Student: A lone tryptophan sits amid the mostly helical site on this target, a DNA-binding transcriptional ArsR family regulator.

The target is: MSDEEIDRIFQALATATRRDILRRTIEDELSVSSLARDYDMSFAAVQKHVAVLEAAGLVIKRAEGRERLVRADPTMIARARALLARYEELWRSRIARLDALLAEQAGTEPPHDDARDPRTREGE

The starting minibinder is: MSLDFVERFFRGFEESFRRVYEKRKDSRSPEEIRRAIFEELEDVDAPLREAAGKTLREILELL

A model of the two together, with the target as the first chain:
Amino acid sequence: MSDEEIDRIFQALATATRRDILRRTIEDELSVSSLARDYDMSFAAVQKHVAVLEAAGLVIKRAEGRERLVRADPTMIARARALLARYEELWRSRIARLDALLAEQAGTEPPHDDARDPRTREGE
Amino acid sequence: MSLDFVERFFRGFEESFRRVYEKRKDSRSPEEIRRAIFEELEDVDAPLREAAGKTLREILELL
């Protein structure tokens, strides 16, 4: 999976409305018109959300007459789940390391005095 | 198919940051904690760094 694909998936999943659109379109095809009616949002705002989801590959659009029907792509959702699971593991590892580093830097080590000092004095 | 994994990811992400901050706030300034977190994330993908930055801003503003 390319960095650009990863970026699009992350951005698509970061907004609650887009996650709800995915959830609702897993088992049903829904039109952009019906999605707009269901949200307290303009038609244009829903179209933007669907475009972000489509660019990430998470939905497929299908023309039926004058309507565009939206359905979640279960293969891409499974890939997104695997991606987030890998990032979750990485993230937990980095936080654990960070926590250990901060504990060490908090003065659990005795500091040696910074020798600003005495052997090279300019004559105090 | 469930999308619970997405909510679990972002919730876990937020909880991890908050736990580090609360644990270290008495020995470190907020700026030191933020800097250390961003240094640890320097080499990860930009979307994860952006999510971390948003989460840290929300936590520090509540404190």

How do they meet?

Tutor: That tryptophan, target Trp91, touches binder Phe13, Ser16, Phe17 and Leu41. The binder's first helix supplies much of the interface. All structures and outcomes here are a model's predictions, plausible but unverified by measurement.

Student: The binder's helical Val20 touches target Leu98, and its loop residue Asp45 hydrogen-bonds to target Tyr87. How does p.Val20Ile with p.Asp45Pro fare?

Tutor: It is predicted to fare better, becoming the running best. Ile20 adds target Ile95, while Pro45 rests against target Ile6, Phe10 and Tyr87. Added hydrophobic contact may help, as may removing a negative charge near target Asp3.

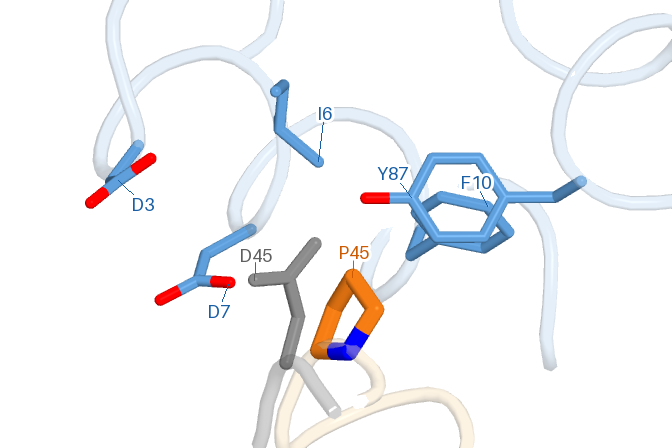
Binder p.Asp45Pro, old side chain gray and new orange, with target Asp3, Ile6, Phe10 and Tyr87 in blue. Throughout, dashed lines are the polar contacts of just the one model drawn; the description keeps to bonds found in a majority of the models.

Student: In the binder's loops, Arg28 touches target Leu102 and Ala106 and pairs with Glu109; Val44 grazes target Leu90. Is p.Arg28Phe with p.Val44Leu good or bad news?

Tutor: Good news: predicted binding rises, and both swaps carry forward. Phe28 lies against target Leu102, Gln105 and Ala106, and Leu44 against target Leu90 and Arg94. Nonpolar packing plausibly helps, though neither swap can be credited alone.

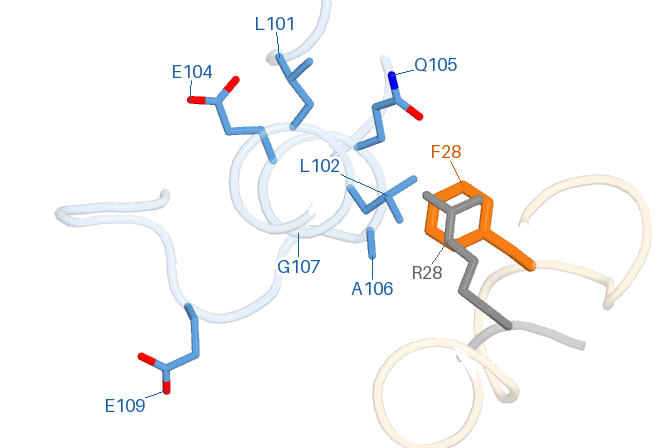
Binder p.Arg28Phe beside target Leu102, Gln105, Ala106 and Glu109.

Student: In the binder's first helix, Phe5 contacts target Ile77, Ala80, Arg81 and Leu84, while Gly12 skims target Trp91 and Arg92. After p.Phe5Leu and p.Gly12Arg, does it bind more or less avidly?

Tutor: Far less avidly, the model suggests. Leu5 has no lasting contact, perhaps being too small for that patch. Arg12 forms a salt bridge with target Glu88 but may be repelled by target Arg92.

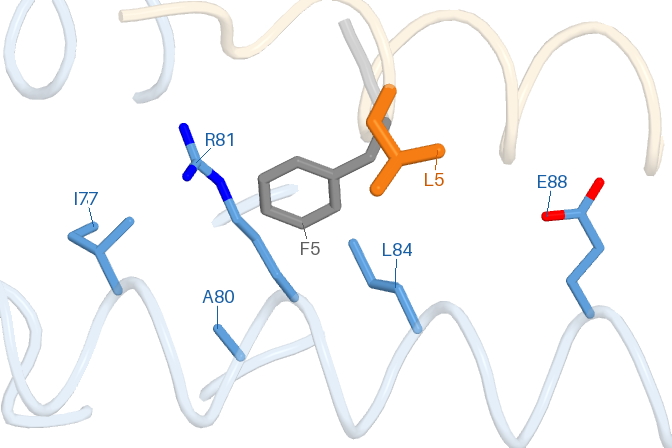
Binder p.Phe5Leu beside target Ile77, Ala80, Arg81 and Leu84.

Student: Along that helix, Glu7 pairs with target Arg19, and Ser16 touches target Trp91. What happens with p.Glu7Asn and p.Ser16Leu?

Tutor: Predicted binding goes down. Leu16 adds target Ile95, but Asn7 offers target Arg19 only a hydrogen bond. Losing the charge pair may outweigh the extra packing.

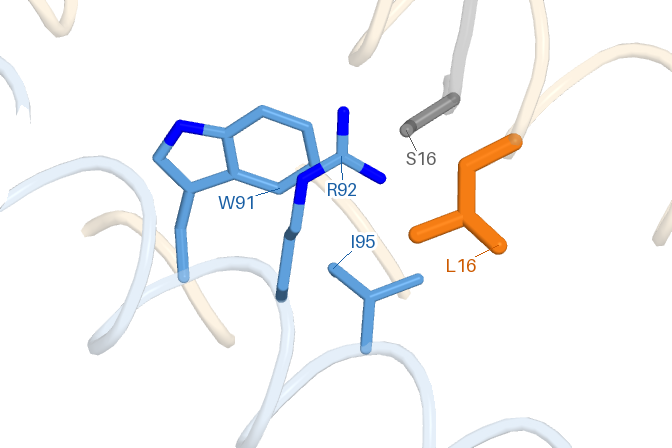
Binder p.Ser16Leu beside target Trp91, Arg92 and Ile95.

Student: In the binder's loops, Leu3 touches target Leu22, Arg23 and Ile77, and Asp43 pairs with target Arg94. How does the variant with p.Leu3Trp and p.Asp43Glu fare?

Tutor: Far worse than the running best, by prediction. Trp3 adds target Leu13 and Ile26, and Glu43 keeps the salt bridge. Some packing slips elsewhere, but the contacts don't explain so large a drop.

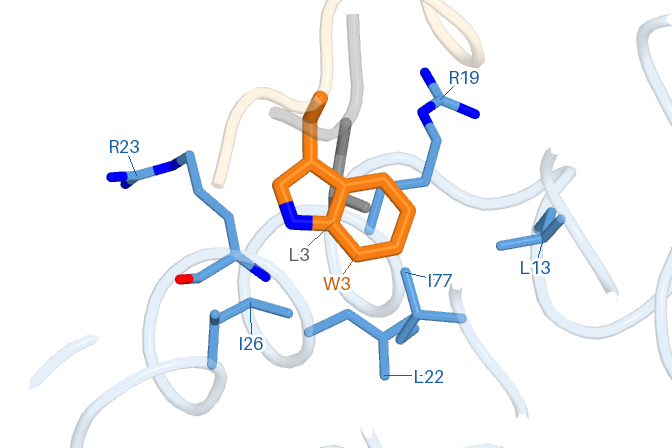
Binder p.Leu3Trp among target Leu13, Leu22, Arg23, Ile26 and Ile77.

Student: Take that same Leu3, plus binder Pro45, which leans on target Tyr87. Is p.Leu3His with p.Pro45Thr good or bad news?

Tutor: Bad news: modelled binding suffers. His3 touches target Arg23 and Ile26 but leaves Leu22 and Ile77, and Thr45 finds no stable partner. These more polar side chains probably suit the greasy surfaces less well.

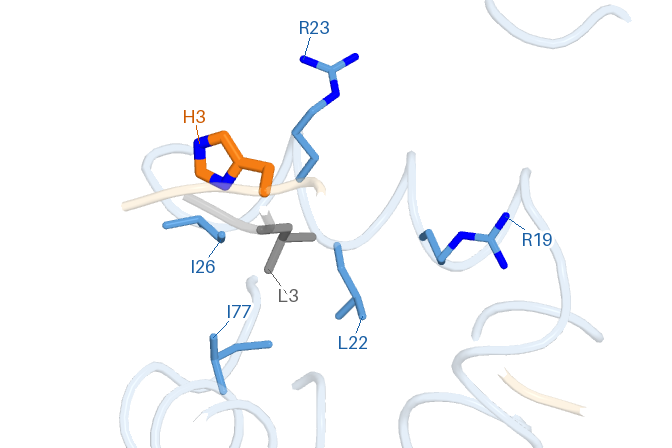
Binder p.Leu3His near target Leu22, Arg23, Ile26 and Ile77.

Student: The binder's helical Phe9 nestles among target Phe10, Leu84, Tyr87 and Glu88; its Phe28 covers target Leu102, Gln105 and Ala106. After p.Phe9Leu and p.Phe28Trp, is binding more or less avid?

Tutor: Less avid, in the prediction. Leu9 loses target Tyr87, and Trp28 touches target Leu102 and Pro110. The missing contact between aromatic rings is one plausible cost.

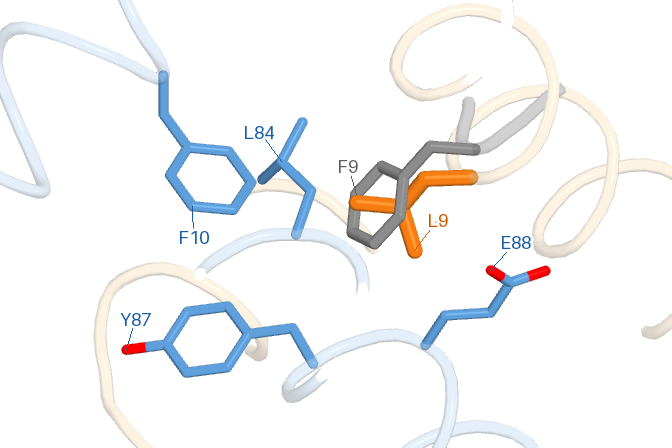
Binder p.Phe9Leu among target Phe10, Leu84, Tyr87 and Glu88.

Student: Glu40, in the binder's second helix, touches target Leu98, pairs with Arg97 and has a backbone hydrogen bond with Arg94. Binder Leu44 touches target Leu90 and Arg94. What happens with p.Glu40Asn and p.Leu44Pro?

Tutor: Binding is expected to fall sharply. Asn40 keeps only target Leu98, and Pro44 makes no consistent contact. Both replacements may lack the reach to cover this target helix.

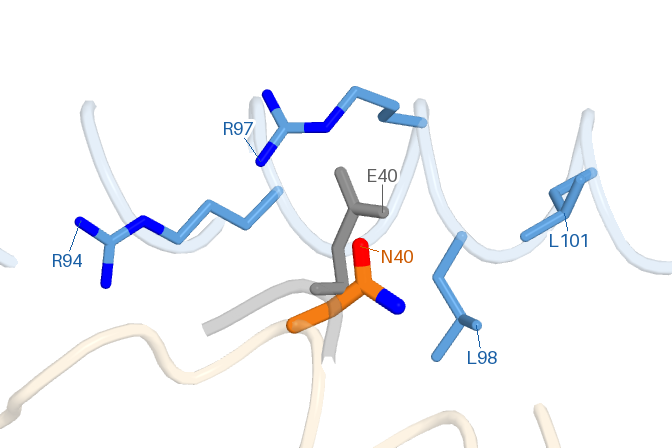
Binder p.Glu40Asn beside target Arg94, Arg97 and Leu98.

Student: With binder Phe28 and Glu40 making those same contacts, how does p.Phe28Met with p.Glu40Pro fare?

Tutor: It is computed to fare much worse. Met28 retains only target Leu102, and Pro40 only target Arg94. Proline lacks the backbone amide hydrogen that helices use, so it may distort this segment.

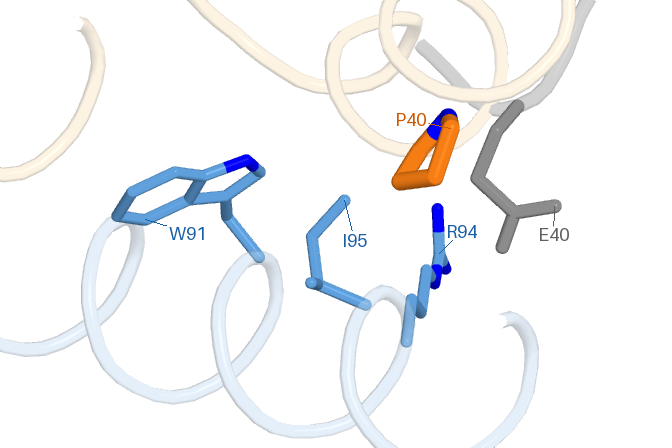
Binder p.Glu40Pro near target Trp91, Arg94 and Ile95, with the old binder laid onto the new pose.

Student: Suppose p.Glu40Pro comes instead with p.Leu3Met, at the leucine touching target Leu22, Arg23 and Ile77. Good or bad news?

Tutor: Bad news: predicted binding suffers greatly. Met3 keeps those neighbours and adds target Ile26. Pro40 holds target Arg94 but loses Arg97 and Leu98. Suspicion falls on the recurring proline, though it never appears alone.

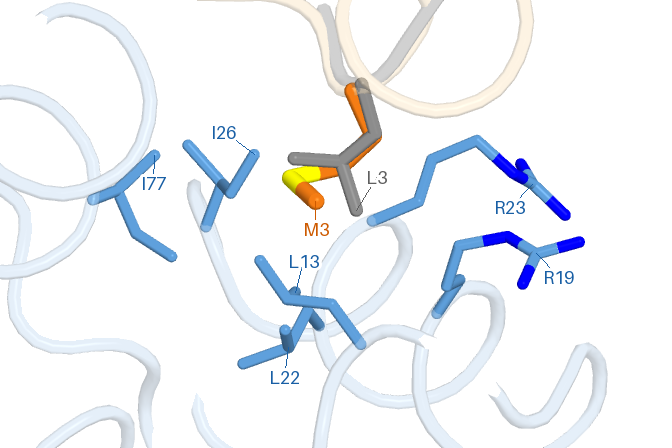
Binder p.Leu3Met among target Leu22, Arg23, Ile26 and Ile77.

Student: The binder's helical Phe10 meets the target's own Phe10, and its second-helix Leu41 meets target Arg94. After p.Phe10Gly and p.Leu41Arg, does it bind more or less avidly?

Tutor: Far less avidly, the prediction suggests. The binder cannot be placed reliably, so its new contacts are unknown. Glycine may loosen the helix, and arginine may disrupt hydrophobic packing.

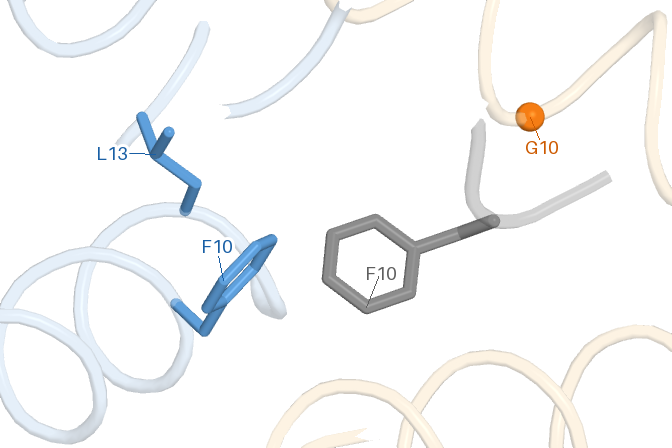
Binder p.Phe10Gly with target Phe10 and Leu13.

Student: Binder Phe9 sits by target Phe10 and Tyr87, and binder Phe13, a turn along, touches target Trp91. What happens with p.Phe9Tyr and p.Phe13Tyr?

Tutor: Computed binding drops steeply. Tyr9 trades target Phe10 for Trp91, which Tyr13 still touches. Neither hydroxyl finds a hydrogen bond to the target, so burying them may be costly.

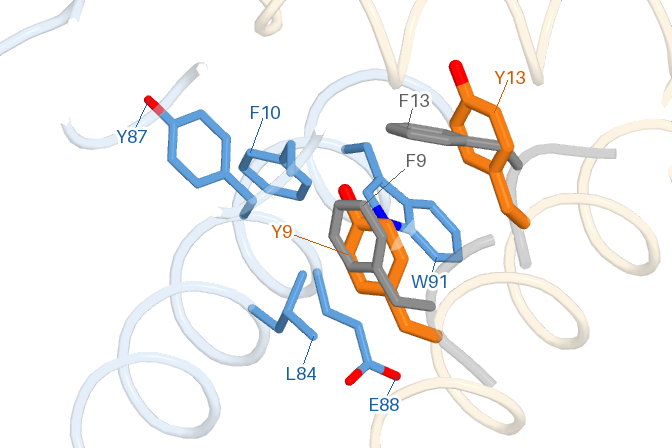
Binder p.Phe9Tyr and p.Phe13Tyr with target Phe10, Leu84, Tyr87 and Trp91.

Student: Back in the binder's loops, Phe28 covers the target's Leu102 patch and Pro45 its Tyr87. How does p.Phe28Asn with p.Pro45Trp fare?

Tutor: Far worse in the model, with no trustworthy arrangement from which to read contacts. Conceivably asparagine gives up nonpolar packing, while tryptophan crowds a loop that proline holds in shape.

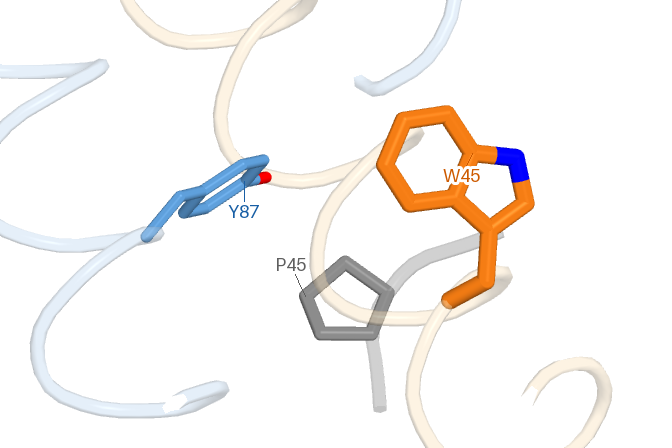
Binder p.Pro45Trp near target Tyr87, with the variant laid onto the earlier design's pose.

Student: Binder Glu40 and Asp43 form salt bridges with target Arg97 and Arg94, respectively. Is p.Glu40Gln with p.Asp43Gly good or bad news?

Tutor: Good news: predicted binding rises greatly, making this the running best. Gln40 keeps target Leu98 and the backbone bond with Arg94, and adds Trp91. Gly43 has no persistent contact, while binder Ser16 gains a hydrogen bond to target Trp91 and binder Phe17 returns to that ring. A neutral side chain of unchanged length and a more flexible loop may let the binder settle around the tryptophan, outweighing the lost salt bridges.

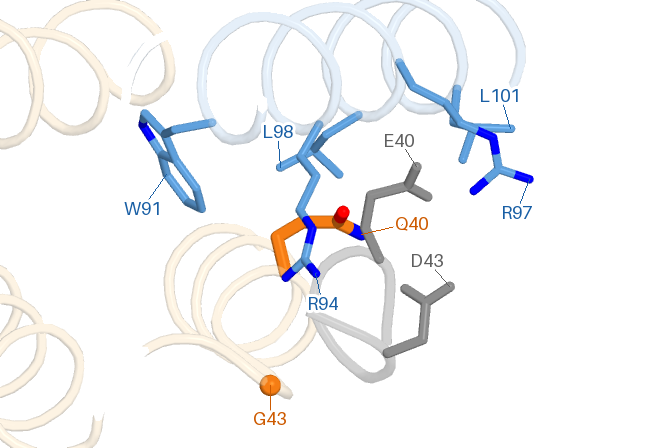
Binder p.Glu40Gln and p.Asp43Gly beside target Trp91, Arg94, Arg97 and Leu98.

Student: The binder's first-helix Arg8 brushes target Glu88, and its third-helix Pro47 contacts target Asp7, Phe10 and Gln11. After p.Arg8Phe and p.Pro47Leu, is binding more or less avid?

Tutor: Much less avid, by prediction. Phe8 has no regular partner, and Leu47 loses target Asp7. The new ring may be left exposed, and proline may better suit the start of that helix.

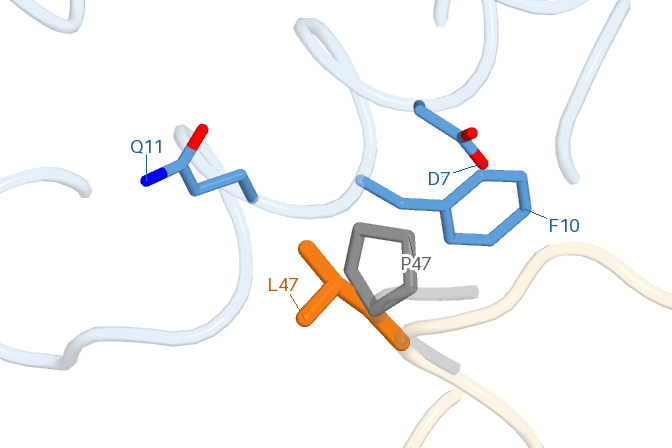
Binder p.Pro47Leu beside target Asp7, Phe10 and Gln11.

Student: Binder Phe28 still covers target Leu102, Gln105 and Ala106, and the binder's loop residue Glu42 has a backbone hydrogen bond with target Arg94. What happens with p.Phe28Leu and p.Glu42Trp?

Tutor: Predicted binding roughly stays put, so the running best stands. Leu28 touches only target Leu102, while Trp42 keeps the bond and also lies against target Arg94. The swaps may offset each other, or both matter little.

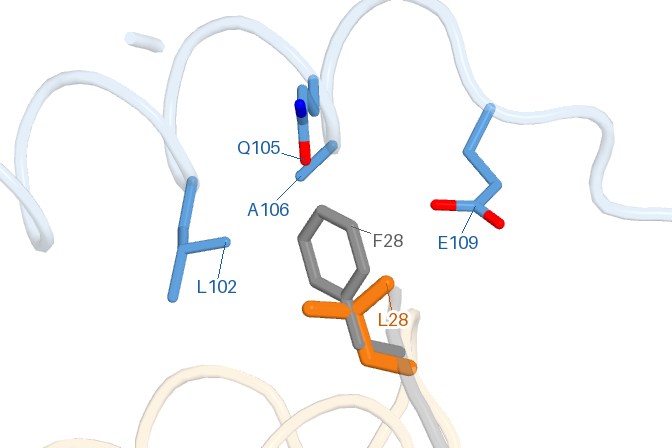
Binder p.Phe28Leu beside target Leu102, Gln105 and Ala106.

Student: In the binder's first helix, Phe10 now touches target Leu13 and Ala14, and Ile20 touches target Ile95 and Asp99. How does p.Phe10Met with p.Ile20Phe fare?

Tutor: It is predicted to fare far worse. Met10 makes no dependable contact, and Phe20 leaves target Ile95, lying against Leu98, Asp99 and Leu102. Losing the ring at position 10 may remove an anchor, though bulk at 20 could also contribute.

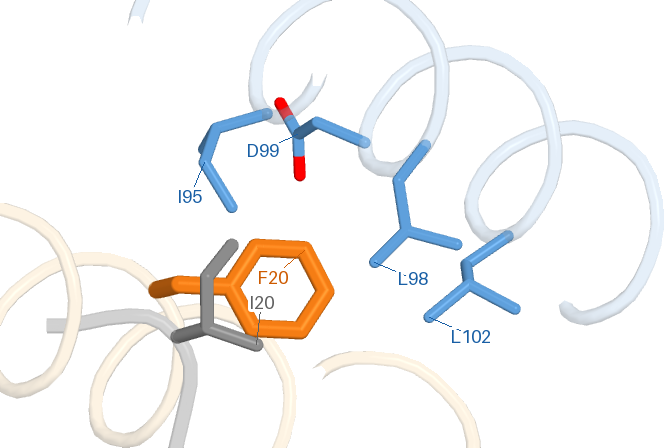
Binder p.Ile20Phe beside target Ile95, Leu98, Asp99 and Leu102.

Student: Which design is best overall?

Tutor: The one carrying p.Val20Ile, p.Arg28Phe, p.Glu40Gln, p.Asp43Gly, p.Val44Leu and p.Asp45Pro. It is predicted to bind far better than the start, with a confidently modelled interface.

Its sequence is: MSLDFVERFFRGFEESFRRIYEKRKDSFSPEEIRRAIFEQLEGLPAPLREAAGKTLREILELL

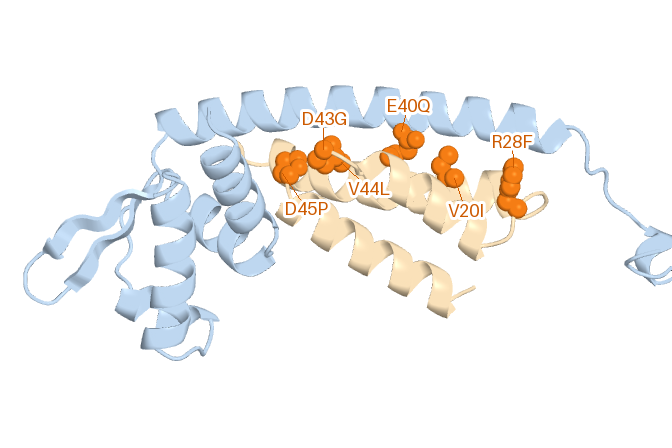
The whole final complex, target pale blue and binder pale orange, with side chains that differ from the start as orange spheres.

Student: So what does this target want from a binder?

Tutor: Since the swaps come in pairs, individual preferences are inferences. The predictions favor phenylalanines at binder positions 5, 9, 10 and 13, covering target Leu84, Tyr87, Leu13 and Trp91. They also favor leucine at 3 and 44, isoleucine at 20, a hydrophobic residue such as phenylalanine at 28, and prolines at 45 and 47 against target Phe10.

Charge pairs persist from binder Glu7 to target Arg19, and from binder Lys23 and Arg24 to target Asp99. Near target Arg94 and Arg97, however, the predictions prefer neutral Gln40 with Gly43 to acidic residues. They discourage proline at binder positions 40 and 44, shrinking or hydroxylating the first helix's rings, and adding bulk merely to touch more of the target.